Mutating a nanobody against a DUF6894 domain-containing protein

The target is a DUF6894 domain-containing protein from Methylobacteriaceae.

Target sequence: MPHYFFDVHDGVQILDDVGQPFPDIATAKVEAMRIAAGFVCRPSHADEGGAVVIAIRDAPDSVLATVRLGFVVEC

Starting nanobody sequence: QVQLQESGGGLVQAGGSLRLSCAASGNILLILSMGWYRQAPGKEREFVAGIYASGSTEYADSVKGRFTISRDNAKNTVYLQMNSLKPEDTAVYYCAVTAYVSTPDRRSHLYWGQGTQVTVSS

Computed backbone of the complex, before any changes:
């Protein structure tokens, strides 16, 4: 199966050097959505809005897609 | 630093069952994947099962239908339910965790457990 790499951008960049196997880009996009959701649900985001971008790569300089997830807390 | 605590190995008769556990702790931002590899004496370490952030699972062909991987996200713990065990399943089983960690290098990391012995007698 192809390997996909999920870089995180949530104010700073975290690079994925390990990668994960998925059958296609559509499956990798679902994984990226879950990763993004995991980041926005961290306690550091509980009191305010936030945004996370996940870049999906199949090679060091090849971004296939990005997933952007944002939220706001309205009081 | 990330620590992996494995448990649940042991000696079992062929056809029996065991459940392995692996708890991850430390400076983890988010777990990307958790899984199990195994290594029999004189052989290379081989993939057994993996579970991803989405809940998607993957199994080696040799264990499909007999082993089930699951996770408890609240405890950062992965489980391997091993049913219908065969002598060929005898190996040291290693937990593997890929995670984003709170470290200066800003990279994902792969961590390995110490291994737990599974012995299946005929």

All structures and binding changes described here are computational predictions, not measurements.

The first variant carries Leu32Arg in the nanobody's CDR1, where the leucine rests against target Ile35. The mutation is predicted to make binding weaker. The arginine has no reliable modelled position, but a charged group plausibly suits this hydrophobic contact poorly. The starting sequence remains the working design.

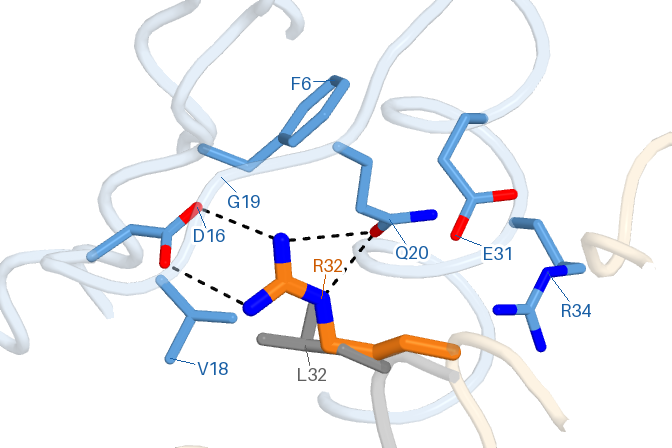
Leu32Arg near target Gln20, Glu31 and Arg34, with the old side chain gray, the new one orange and target residues blue. Only one of the repeated predictions is pictured each time, with dashes for its possible hydrogen bonds; the discussion ignores those that don't recur across predictions.

Tyr100Ile alters a CDR3 tyrosine that lies against target Val8, Ile14 and Phe39 and hydrogen-bonds to the backbone of target Phe6. Once it is made, the predicted interaction is severely undermined. The resulting geometry is uncertain, though isoleucine probably cannot span this hydrophobic patch as a ring does. Tyr100 stays.

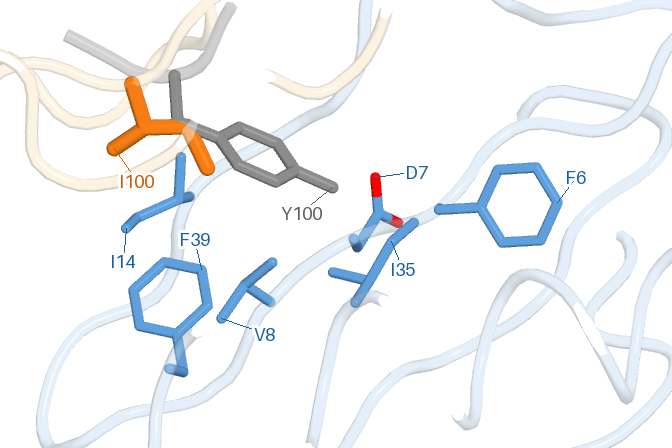
Tyr100Ile among target Phe6, Val8, Ile14 and Phe39.

Ser108Phe replaces a CDR3 serine that pairs backbones with target Leu15 and hydrogen-bonds to target Asp16 and the Asp17 backbone. Predicted binding with Ser108Phe worsens, and the serine is kept. No dependable structure emerges; a phenyl ring would add bulk while removing the hydroxyl available to this polar loop.

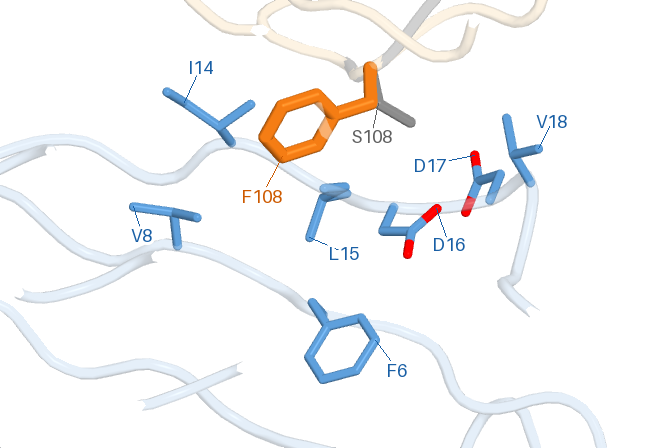
Ser108Phe beside target Leu15, Asp16 and Asp17.

In CDR2, Ala53Trp changes a residue whose only contact is a backbone hydrogen bond to target Glu31. This variant of the working design is predicted to be a stronger binder. Tryptophan keeps that bond, adds one to the backbone of target Arg34, and lies across Arg34, Ile35 and Gly38 of the target helix. Glycine's lack of a side chain likely leaves room for the broad indole ring. Elsewhere, binder Leu29 gains a backbone hydrogen bond to target Arg42, while binder Leu30 loses touch with target Ile35. Trp53 joins the working design.

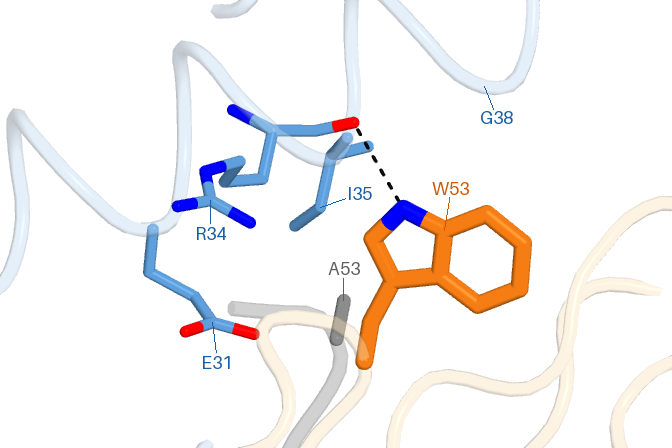
Ala53Trp alongside target Glu31, Arg34, Ile35 and Gly38.

Next door, Ser54Ile replaces a serine that touches target Arg34 and hydrogen-bonds to target Glu31 through both backbone and side chain. The computed verdict is a greatly impaired binder, so Ser54 stays. Isoleucine cannot be placed with confidence, but its side chain has no hydrogen bond to offer the glutamate, which may explain the loss.

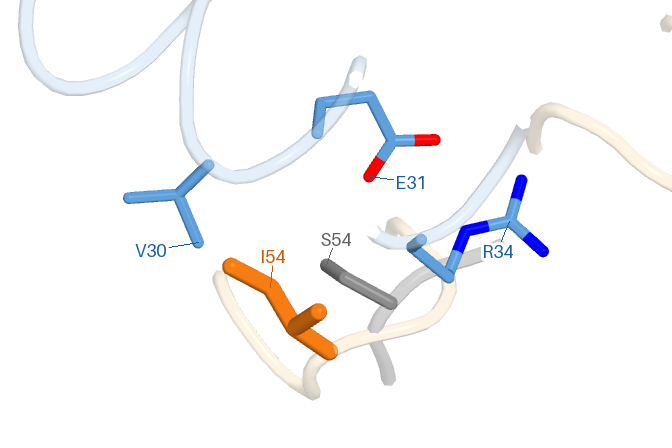
Ser54Ile near target Val30, Glu31 and Arg34.

Leu32Ile swaps the leucine touching target Ile35 for its isomer. This makes predicted binding much weaker, and leucine is retained. The bound arrangement is unresolved. Since size and hydrophobicity hardly change, branching closer to the backbone is the likely problem.

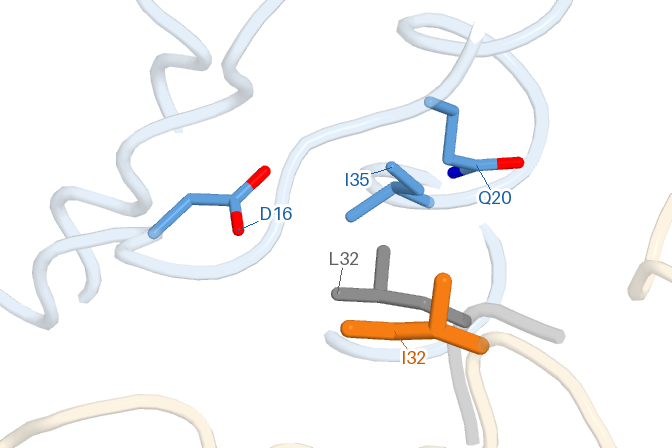
Leu32Ile with target Asp16, Gln20 and Ile35.

Arg107Leu removes a CDR3 arginine that leans on target Leu15 and forms a salt bridge with target Asp17. Once leucine is in place, the modelled interaction is sharply weakened. Its contacts are uncertain, but an uncharged side chain cannot keep the salt bridge, which probably matters here. Arg107 remains.

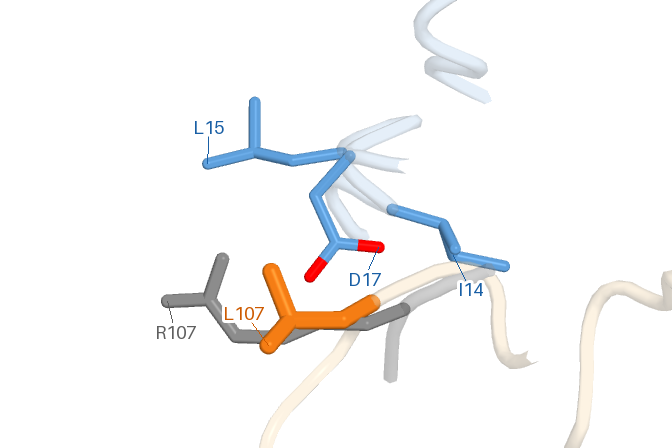
Arg107Leu beside target Ile14, Leu15 and Asp17.

Ser108Asn puts an amide in place of the serine that hydrogen-bonds along the target loop from Leu15 to Val18. Computed binding with Ser108Asn worsens greatly, and the mutation is dropped. Although no trustworthy structure results, the outcome suggests that polarity is not enough and that serine's small size matters too.

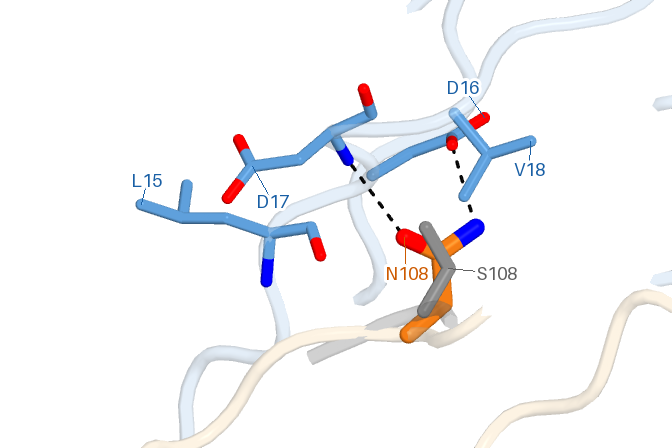
Ser108Asn along target Leu15, Asp16, Asp17 and Val18.

Tyr100Ser keeps a hydroxyl but removes the ring that contacts target Val8, Ile14 and Phe39. As a variant of the working design, it is predicted to be a far weaker binder and is set aside. Its placement is unclear, but serine is presumably too short to cover the patch or reach the backbone of target Phe6.

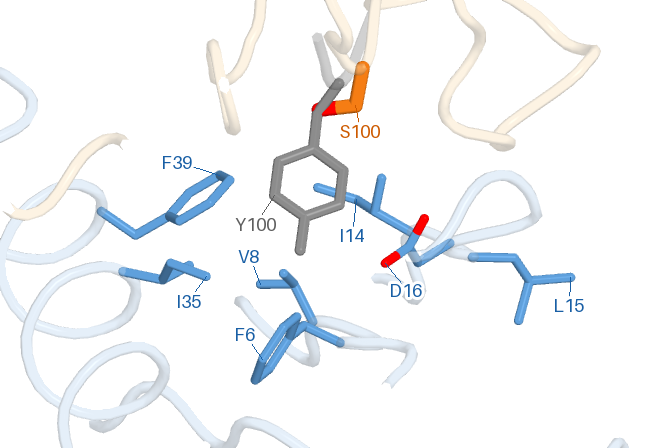
Tyr100Ser, overlaid on the earlier design's pose, with target Phe6, Val8, Ile14 and Phe39.

Leu32Asp introduces a negative charge where leucine meets target Ile35. The predicted verdict is a severely impaired binder, leaving Leu32 in place. With no settled structure, one can only infer that aspartate gives up the hydrophobic fit and may be repelled by nearby target Asp16 and Glu31.

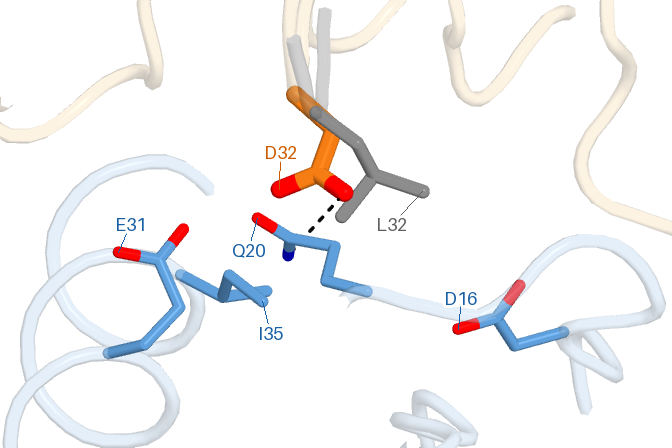
Leu32Asp near target Asp16, Gln20, Glu31 and Ile35.

Thr98Leu/Tyr100Phe/Arg106Tyr changes three CDR3 residues together. Thr98 touches target Val18, Tyr100 covers the hydrophobic patch and bonds to target Phe6, and Arg106 lies on target Val12 and Ile14 while pairing backbones with target Leu15. The combination makes predicted binding stronger.

Binder Leu98 now reaches target Gln20 as well as Val18. Phe100 loses the hydrogen bond but still covers the patch and also touches target Asp16, while Tyr106 keeps the arginine's contacts. Binder Tyr52 gains contact with target Glu31, and binder Leu110 leaves target Val18. Better nonpolar packing may be responsible, though no single mutation can take the credit. All three enter the working design.

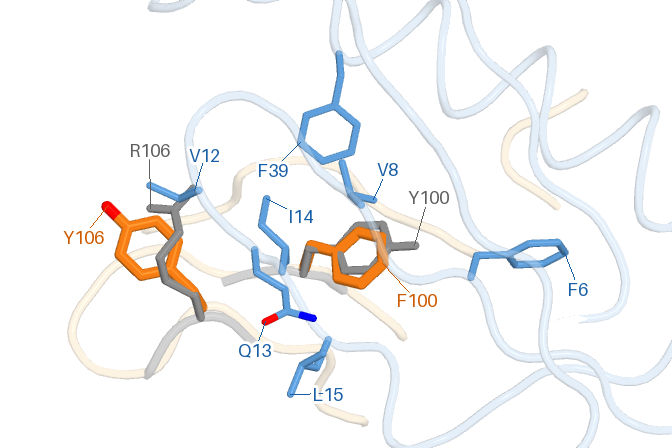
Tyr100Phe/Arg106Tyr with target Val8, Val12, Ile14 and Phe39.

Tyr106Asp replaces the ring now resting on target Val12 and Ile14. Once this mutation is made, the predicted interaction is badly undermined, so Tyr106 stays. The new contacts cannot be assigned. Arginine and tyrosine both offer a long stretch of carbon to these hydrophobic residues, which the short, charged aspartate probably cannot match.

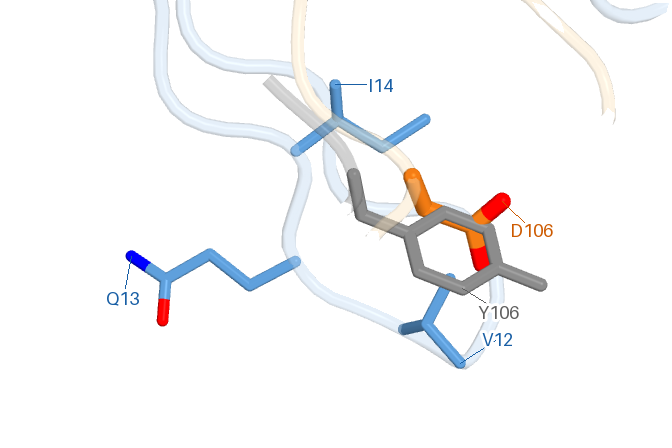
Tyr106Asp beside target Val12, Gln13 and Ile14.

Trp53Ala/Phe100Tyr/Tyr106Arg restores three starting residues, leaving only Leu98 changed. The outgoing rings contact the target's helix, its hydrophobic patch, and its Val12 and Ile14, respectively. Predicted binding with this combination worsens. Tyr100 regains its bond to target Phe6 and Arg106 keeps the same partners, but Ala53 retains only the backbone bond to target Glu31. Binder Leu29 also loses contact with target Ile14 and Phe39. Lost helix packing would fit the earlier Ala53Trp result, although this variant does not separate the three effects. The working design is unchanged.

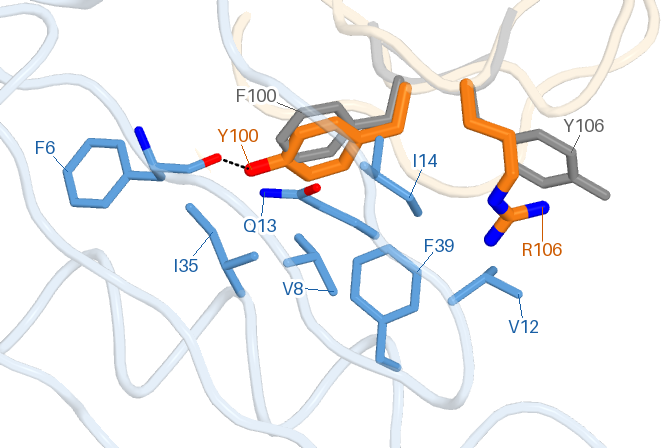
Phe100Tyr/Tyr106Arg with target Phe6, Val12, Ile14 and Phe39.

Ser108Tyr moves the hydroxyl of the serine bonded to target Asp16 and its neighbours onto the end of a ring. Compared with the working design, this variant is expected to be a much weaker binder, and Ser108 is kept. The modelled arrangement is unreliable, but crowding would account for phenylalanine, asparagine and tyrosine alike.

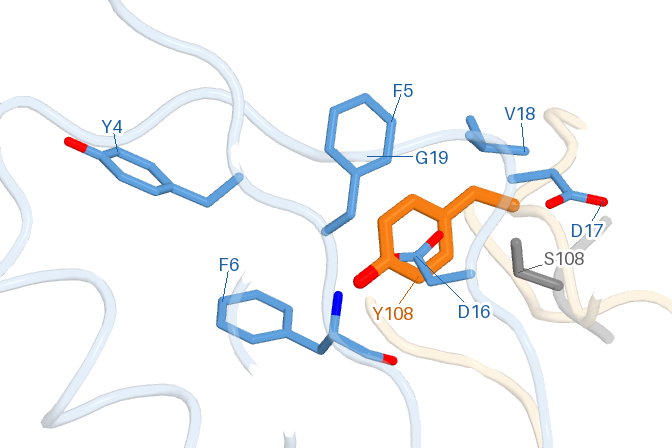
Ser108Tyr, overlaid on the earlier design's pose, near target Phe6, Asp16, Asp17 and Val18.

His109Arg changes a CDR3 histidine that only grazes target Val18. The computed verdict is an improved binder, and Arg109 is carried forward. Arginine makes equally slight contact, and binder Leu29 loses its packing against target Ile14 and Phe39, so the contacts do not explain the gain.

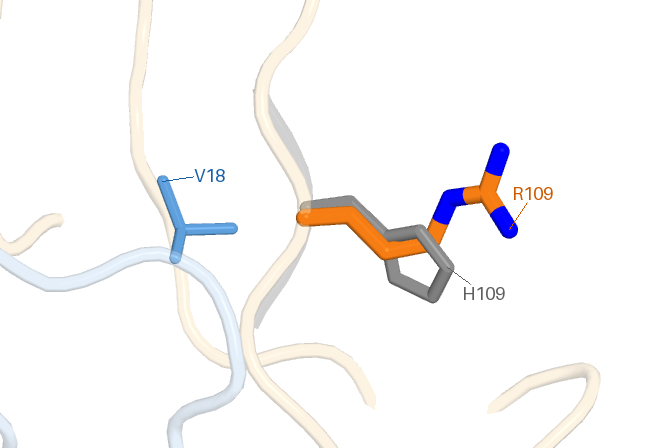
His109Arg near target Val18.

Leu32Val shortens the side chain that meets target Ile35. It makes predicted binding much weaker and is not adopted. Valine's position is uncertain, but together with arginine, isoleucine and aspartate, it suggests a site that needs leucine's particular reach and nonpolar shape.

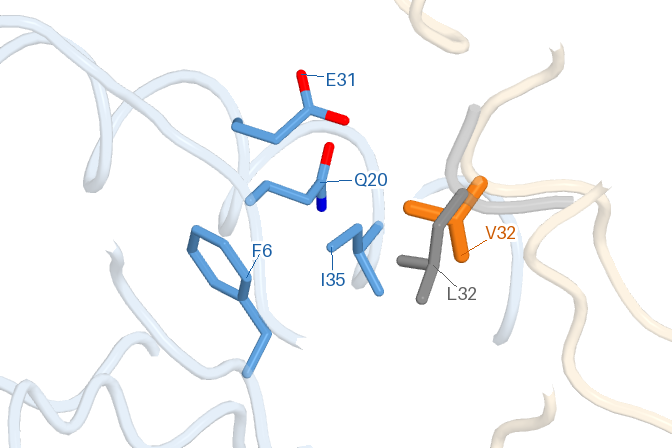
Leu32Val with target Phe6, Gln20, Glu31 and Ile35.

The best design overall carries Ala53Trp/Thr98Leu/Tyr100Phe/Arg106Tyr/His109Arg. It is predicted to bind far better than the starting nanobody, and its interface is modelled with confidence.

Final sequence: QVQLQESGGGLVQAGGSLRLSCAASGNILLILSMGWYRQAPGKEREFVAGIYWSGSTEYADSVKGRFTISRDNAKNTVYLQMNSLKPEDTAVYYCAVLAFVSTPDYRSRLYWGQGTQVTVSS

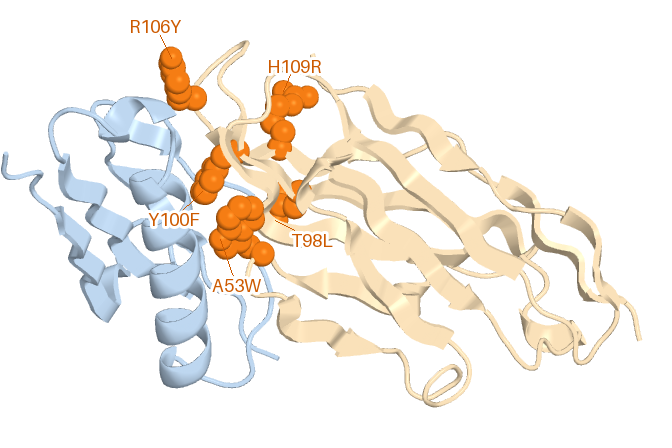
The whole final complex, with the target pale blue, the binder pale orange and side chains that differ from the start as orange spheres.

Against the target's helix, the predictions favor a binder with leucine at 32 touching target Ile35, tryptophan at 53 covering target Arg34, Ile35 and Gly38, and serine at 54 hydrogen-bonding to target Glu31. In CDR3 they favor an aromatic ring at 100 over target Val8, Ile14 and Phe39, arginine at 107 paired with target Asp17, and a small serine at 108 against the target loop. Binder Leu98, Phe100 and Tyr106 are supported as a set, and Arg109 is favored without a clear structural reason.

The changes to avoid, by these predictions, are charged or beta-branched residues at binder position 32, loss of the ring at 100, aspartate at 106, added bulk at 108, and hydrophobic replacements for the polar contacts at 54 and 107.